Interviewer: The target is bacterial elongation factor P: MVSAGDFKNGLTVEIEGVVYQILEFQHVKPGKGAAFVRTKLKNIINGGVVEKTFRPTEKFENAHIERKEMQYLYNDGDLFNFMDNETFEQIAVNAETVGDSLKFVKENDNVKLSSYQGSVFAIEPPLTVELEITETEPGFKGDTAQGATKPAIVETGAQVNVPLFVEQGEKIKIDTRTGDYLSRA

The starting binder is: DDMREIGRLYHDFRQEDDPARKLEAAEELYRLIRRQLRQGNVSPRENRFLDVVESYVEKYLRRIERQ

This is the structural model for those sequences.
């Protein structure tokens, strides 16, 4: 149980049978009238965002979200298969739920899956990954132009902009949230 | 149940750093995969899992052969 007065960003709550994640909240104390909490909520099933207001004393159930680290095994275009590293059970997740979350994730790498009542609704890649460049234009020795970048394709098929000195075959570190080149690995 | 066992052995194979033990794990995985395929009762998804594991095991065995 959590009260609206104790909301914080990222918390998941059940409201009238629907599970939401709190995106934003604001405590409001009018000069006249009762205090309230203005809240932006994301429905975790359909992604819809709504705004609702609550009294600070109003209480809600925390949603029971299971988060598990799982190994990404393969995909067949429609379904993506993962294995639990503790029980070795496999689950399939449809492409709509996966979205772009695996674009920097290799087969056999670990990700975190979030589920509610047995249904996966989110996949979280590692914050950083190391991937080999499979294609890019040749770099020039002595190229010192700061901020200049070129496209490169990494071993997962994704495109990353890299400094001009980076060459095909090199392993690079990537921020999976931004898609940015961080460093050579 | 048998797929879980293969999954566990595959996970262990990938984590193994000792070359001799890793080779033993690869050979055991290969034997178990062939046994499952001989039984002839694997679903399409199970067959794809077995193909993926076999692919990685065979790549490892080829790499060791070249050394």
């Amino acid at each position: 149980m959590v009260s609206a007065g104790d909301f914080k960003n990222g918390l998941t709550v059940e409201i009238e049978g629907v599970v939401y994640q709190i995106l934003e909240f604001q405590h409001v104390k009018p000069g006249k009238g009762a205090a309230f909490v203005r809240t932006k909520l994301k429905n975790i099933i359909n992604g819809g965002v709504v705004e609702k207001t609550f009294r600070p004393t109003e209480k809600f159930e925390n949603a029971h979200i299971e988060r598990k680290e799982m190994q990404y095994l393969y995909n067949d275009g429609d379904l993506f298969n993962f294995m639990d590293n503790e029980t070795f059970e496999q689950i399939a997740v449809n492409a709509e739920t996966v979205g772009d979350s695996l674009k920097f994730v290799k087969e056999n790498d670990n990700v975190k899956l979030s589920s509610y009542q047995g249904s996966v609704f989110a996949i979280e890649p590692p914050l950083t990954v190391e991937l080999e460049i499979t294609e890019t234009e040749p770099g020039f020795k002595g190229d010192t132009a700061q901020g200049a970048t070129k496209p490169a394709i990494v071993e997962t098929g994704a495109q990353v902009n890299v400094p001009l000195f980076v060459e095909q075959g090199e392993k690079i570190k990537i921020d999976t949230r931004t898609g940015d080149y961080l460093s050579r690995a | 149940d048998d797929m879980r066992e293969i999954g566990r052995l595959y996970h262990d194979f990938r984590q193994e750093d000792d070359p001799a033990r890793k080779l033993e794990a690869a050979e055991e995985l290969y034997r178990l995969i062939r046994r499952q395929l001989r039984q002839g009762n694997v679903s399409p998804r199970e067959n794809r899992f077995l193909d993926v594991v076999e692919s990685y095991v065979e790549k490892y065995l080829r790499r060791i052969e070249r050394q």

Designer: Nothing here has been made or measured; structures and binding effects alike are predictions.

Interviewer: Gain, loss or no change from taking the binder's arginine 48 to lysine and valine 52 to alanine?

Designer: A predicted loss. Both original residues rest against target Tyr74, and Arg48 forms a salt bridge with target Asp76. The variant cannot be placed reliably. Lysine keeps the charge, so reduced cover of Tyr74 may be the cost.

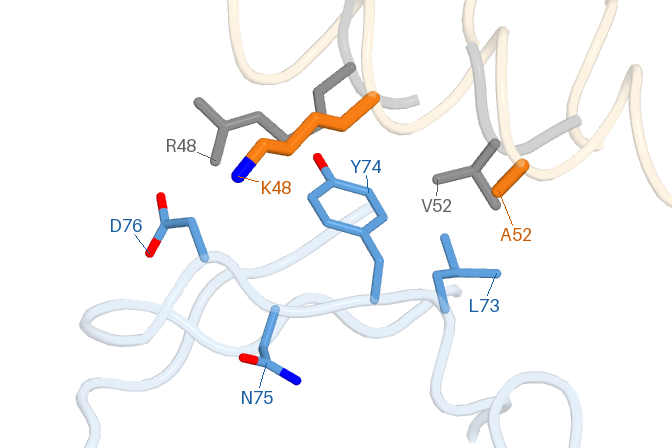
Arginine 48 to lysine and valine 52 to alanine near target Tyr74 and Asp76, with old side chains gray, new ones orange and target residues blue. Each close-up shows one of several predicted models, with close polar atoms joined by dashes; the text goes by what most predictions agree on, which may be fewer bonds.

Interviewer: Do methionine 3 to arginine, valine 53 to phenylalanine and tyrosine 56 to arginine improve or spoil binding?

Designer: They greatly improve predicted binding, and this becomes the current lead. Two previously idle positions engage: Arg3 packs and hydrogen-bonds with target Gln90, and Phe53 reaches target Leu73. Where Tyr56 hydrogen-bonded to target Glu107, positively charged Arg56 makes a salt bridge, adding hydrogen bonds to the target's Asn108 and Leu73 backbone. Together these apparently outweigh contacts lost by binder Arg45 and Arg48.

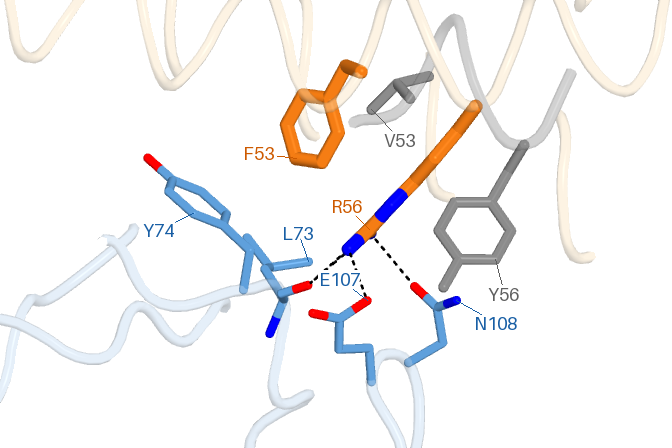
Tyrosine 56 to arginine and valine 53 to phenylalanine beside target Leu73, Glu107 and Asn108.

Interviewer: Against the current lead, is binding better with arginine 8 to tryptophan and arginine 56 to isoleucine?

Designer: No, predicted binding declines sharply, with no dependable pose. Isoleucine cannot supply Arg56's salt bridge or side-chain hydrogen bonds, and tryptophan may fit poorly where Arg8 meets target Phe88.

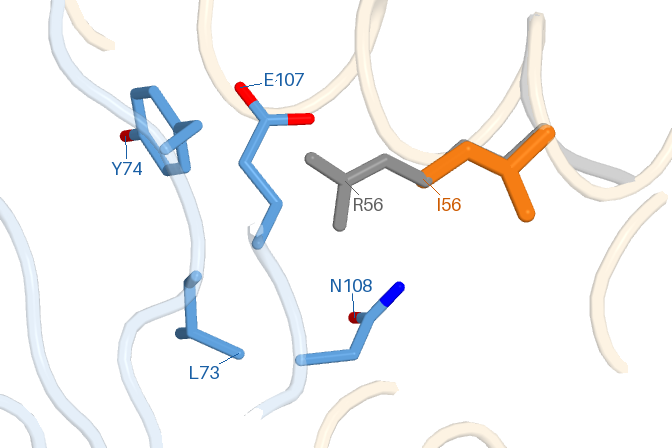
Arginine 56 to isoleucine, overlaid on the earlier pose near target Glu107 and Asn108.

Interviewer: Gain, loss or no change from arginine 14 to glutamine and arginine 56 to histidine?

Designer: A large predicted loss. Gln14 trades packing against target Asn108 for hydrogen bonds to it and target Gln71. But His56 only grazes the target's Glu107 and Asn108, probably being too short and too seldom charged to replace arginine.

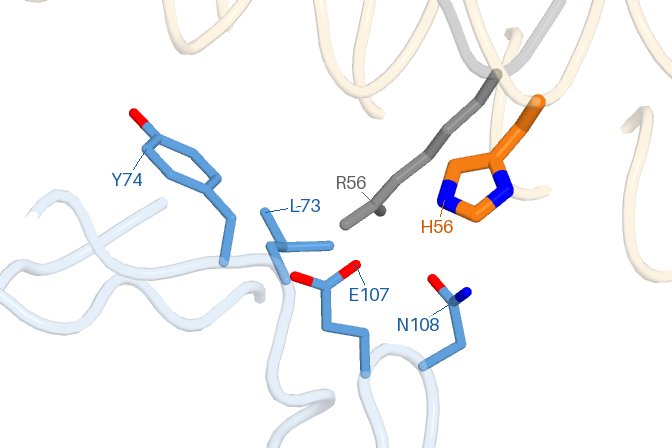
Arginine 56 to histidine beside target Leu73, Glu107 and Asn108.

Interviewer: Do arginine 3 to tyrosine and histidine 11 to valine help or hurt?

Designer: They hurt predicted binding badly. In the current lead, Arg3 holds target Gln90, while His11 hydrogen-bonds to target Asn85 and lies against target Phe88. The variant's placement is uncertain, so losing those contacts is only a plausible explanation.

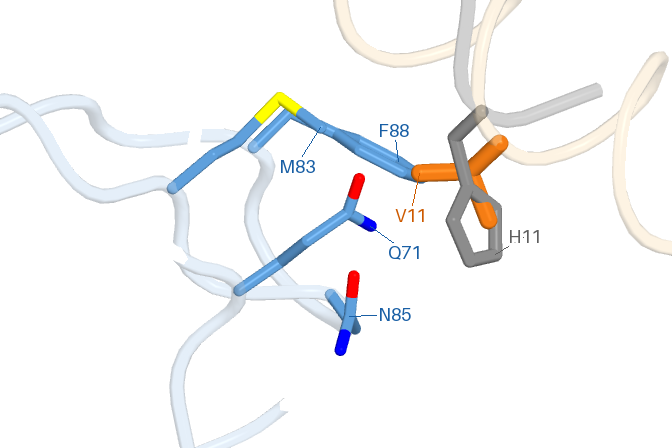
Histidine 11 to valine near target Asn85 and Phe88.

Interviewer: Does the variant with glycine 7 to alanine and phenylalanine 49 to tyrosine beat the current lead?

Designer: No, modelled binding declines. Position 7 still only skims the target. Tyr49 keeps the packing against target Tyr74 and Gln90 and adds a backbone hydrogen bond to Tyr74, while binder Arg3 loses its backbone bond to Gln90. That exchange does not clearly explain the decline.

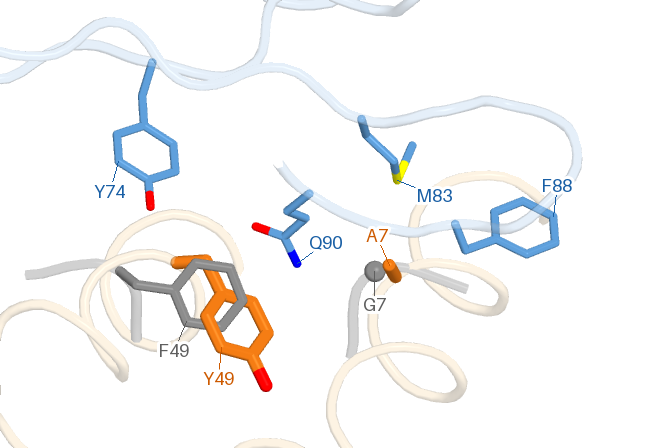
Phenylalanine 49 to tyrosine and glycine 7 to alanine near target Tyr74, Phe88 and Gln90.

Interviewer: Gain, loss or no change from arginine 3 to glycine and tyrosine 10 to phenylalanine?

Designer: A large computed loss. Gly3 retains only the backbone bond to target Gln90. Phe10 still touches target Asn108 but lacks the hydroxyl to hydrogen-bond with it. Both deletions may matter, and glycine may also loosen the first helix.

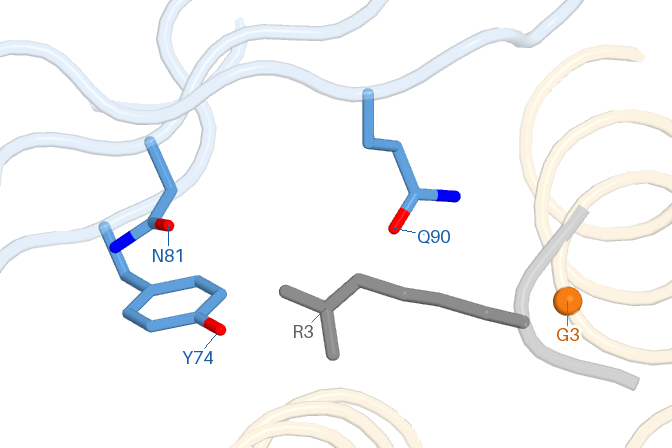
Arginine 3 to glycine near target Tyr74, Asn81 and Gln90.

Interviewer: Do glycine 7 to alanine, histidine 11 to leucine and phenylalanine 49 to valine improve or spoil binding?

Designer: They are predicted to spoil it severely, leaving no trustworthy pose. Leucine cannot reproduce His11's hydrogen bond to target Asn85, and valine probably cannot span target Tyr74 and Gln90 as Phe49 does.

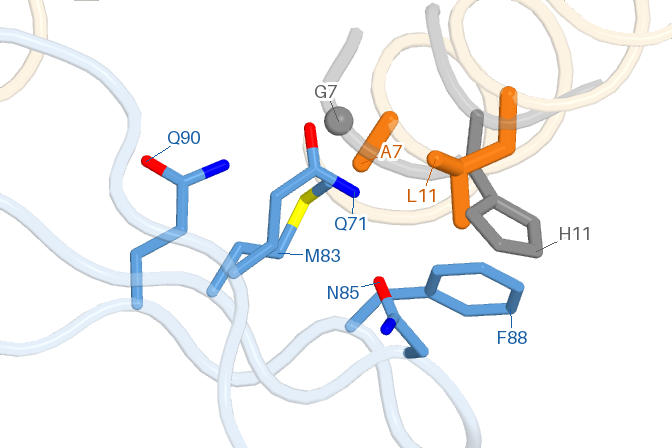
Histidine 11 to leucine and glycine 7 to alanine near target Met83, Asn85 and Phe88.

Interviewer: Is binding better with arginine 4 to isoleucine, glycine 7 to histidine and arginine 45 to isoleucine?

Designer: No, it is predicted to be far worse, and the pose is unresolved. The replacements remove Arg4's salt bridge to target Glu89 and the arginine lying against target Leu79. Histidine might also crowd the target's Met83, Phe88 and Gln90, which Gly7 merely brushes.

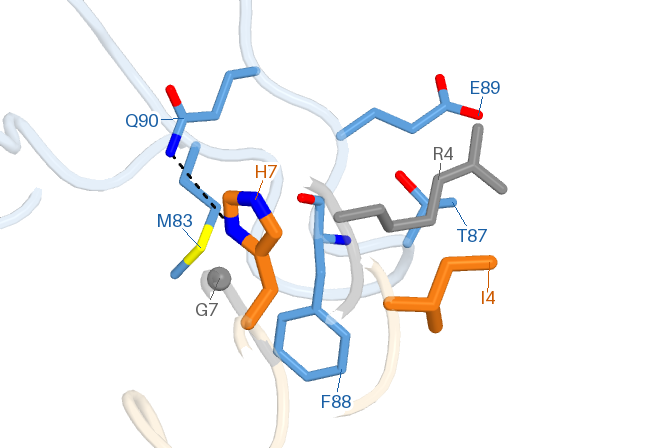
Glycine 7 to histidine and arginine 4 to isoleucine near target Phe88, Glu89 and Gln90.

Interviewer: Gain, loss or no change from histidine 11 to tyrosine and arginine 14 to glutamine?

Designer: A predicted gain, and both replacements join the current lead. Tyr11 gives up the hydrogen bond to target Asn85 but sets a larger ring against it and target Phe88. Gln14's amide again bonds to target Gln71 and Asn108, where arginine only packed on the latter. Either could be responsible, and the earlier loss involving Gln14 now looks more attributable to His56.

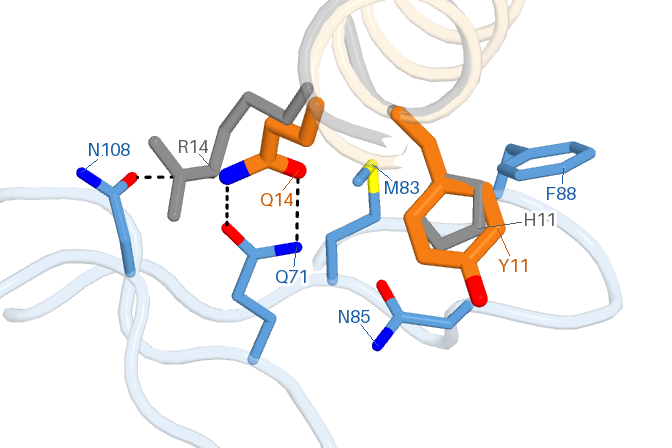
Histidine 11 to tyrosine and arginine 14 to glutamine beside target Gln71, Asn85, Phe88 and Asn108.

Interviewer: Do tyrosine 10 to tryptophan, tyrosine 11 to leucine and valine 52 to methionine help or hurt?

Designer: They hurt modelled binding greatly. Trp10 hydrogen-bonds to target Gln71 but abandons Tyr10's contacts with target Leu73 and Asn108. Leu11 and Met52 keep their predecessors' partners, though perhaps with a poorer fit.

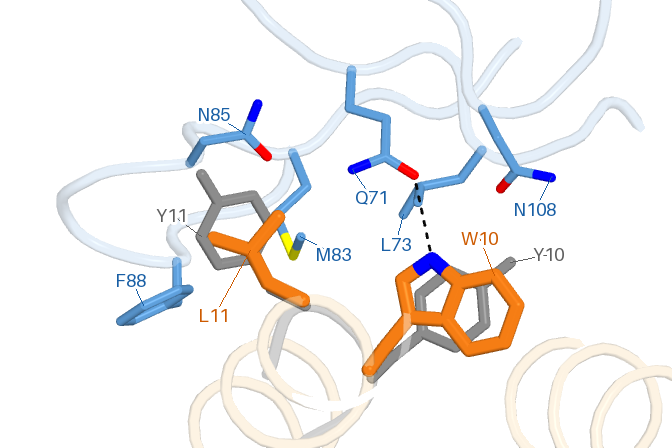
Tyrosine 11 to leucine and tyrosine 10 to tryptophan near target Gln71, Phe88 and Asn108.

Interviewer: Do arginine 8 to valine, glutamine 14 to aspartate and valine 52 to isoleucine improve on the current lead?

Designer: No, predicted binding falls steeply. All three positions keep their partners, so contacts do not explain it. Valine and aspartate may weaken the helix, and the added negative charge may suit this acidic surface poorly.

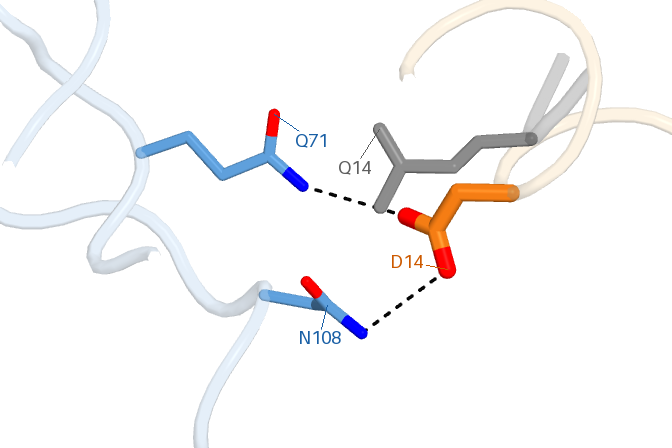
Glutamine 14 to aspartate beside target Gln71 and Asn108.

Interviewer: Gain, loss or no change from arginine 3 to asparagine, arginine 4 to threonine and arginine 45 to phenylalanine?

Designer: A large predicted loss. Asn3 seems too short to keep Arg3's hydrogen bonds to target Tyr74 and Gln90. Thr4 still meets target Phe88, and Phe45 gains packing against target Gln90 and Ile91, apparently without compensating.

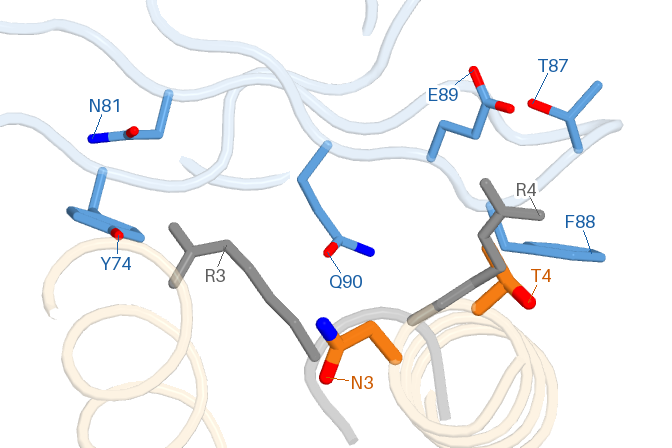
Arginine 4 to threonine and arginine 3 to asparagine near target Tyr74, Phe88 and Gln90.

Interviewer: Do arginine 8 to isoleucine and tyrosine 11 to asparagine improve or spoil binding?

Designer: They spoil computed binding badly. Both positions still touch target Phe88, but Asn11 loses target Asn85 and binder Arg4 slips off Phe88. The smaller side chains probably enclose that ring less well.

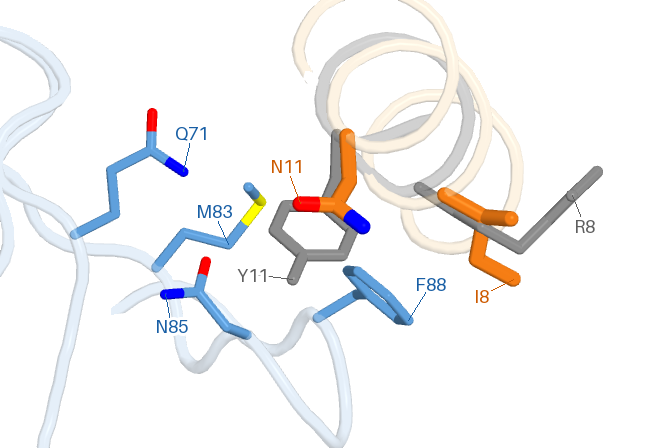
Tyrosine 11 to asparagine and arginine 8 to isoleucine near target Asn85 and Phe88.

Interviewer: Against the current lead, is binding better with arginine 8 to leucine, arginine 45 to threonine and arginine 48 to aspartate?

Designer: No, expected binding drops sharply. Leu8 keeps contact with target Phe88, and Thr45 loses only a glancing contact with target Leu79. Asp48, however, puts negative charge beside target Asp76. Repulsion there, plus the removal of three positive charges, is a likely cause.

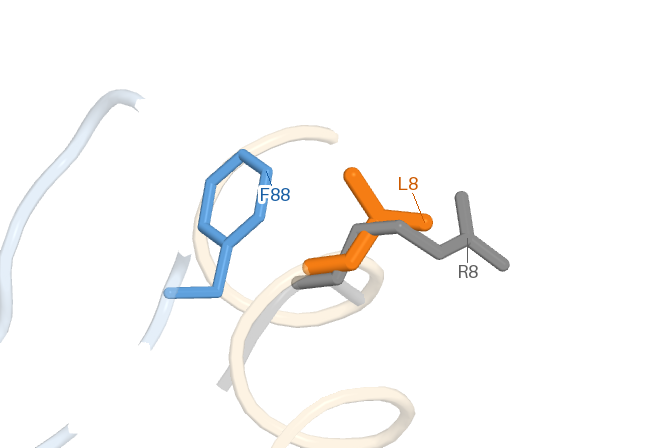
Arginine 8 to leucine beside target Phe88.

Interviewer: Gain, loss or no change from arginine 3 to methionine, phenylalanine 49 to threonine and arginine 56 to asparagine?

Designer: A predicted loss. Met3 and Asn56 scarcely reach the target, forfeiting the arginines' hydrogen bonds and the salt bridge to target Glu107. Thr49 stays against target Tyr74 and adds hydrogen bonds to it and target Gln90, which may soften the damage.

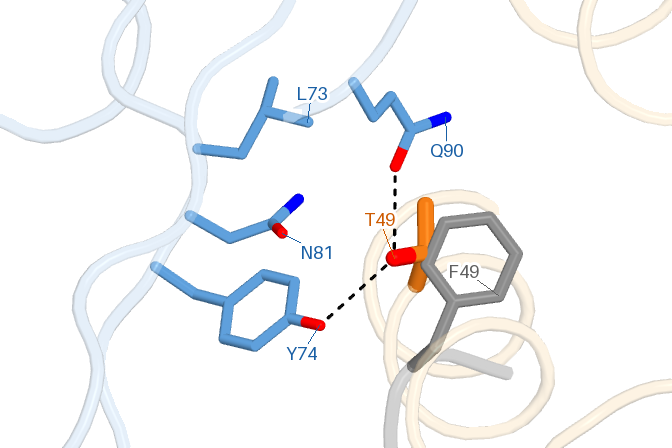
Phenylalanine 49 to threonine beside target Tyr74 and Gln90.

Interviewer: Which design is best overall?

Designer: The one carrying Arg3, Tyr11, Gln14, Phe53 and Arg56, confidently placed and predicted to bind far better than the start: DDRREIGRLYYDFQQEDDPARKLEAAEELYRLIRRQLRQGNVSPRENRFLDVFESRVEKYLRRIERQ

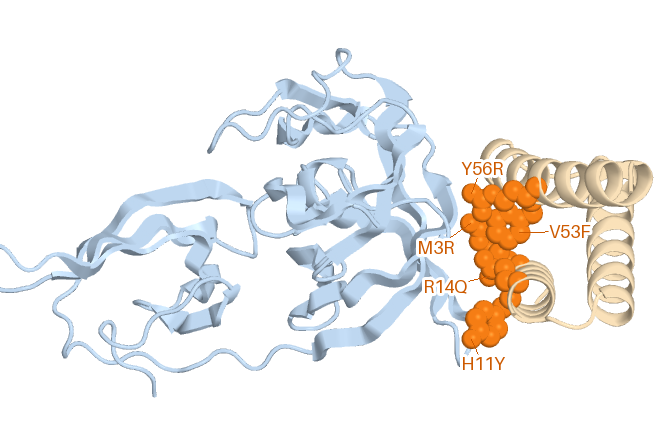
The whole complex, with the target pale blue, the binder pale orange and side chains that differ from the start as orange spheres.

Interviewer: What does this target want from a binder?

Designer: The predictions favor long, positive hydrogen-bond donors at binder positions 3 and 56: one arginine for target Tyr74 and Gln90, another for target Glu107, Asn108 and the Leu73 backbone. They favor Tyr10's hydroxyl and Gln14's neutral amide around target Asn108. For packing, they favor binder Tyr11, Arg4 and Arg8 around target Phe88, binder Phe49 and Val52 on target Tyr74, and binder Phe53 on target Leu73.

They disfavor shortening the arginines at 3 and 56, dropping the ring at 11, adding bulk at 7 and placing negative charge near target Asp76. Since every variant combines replacements, each preference remains an inference.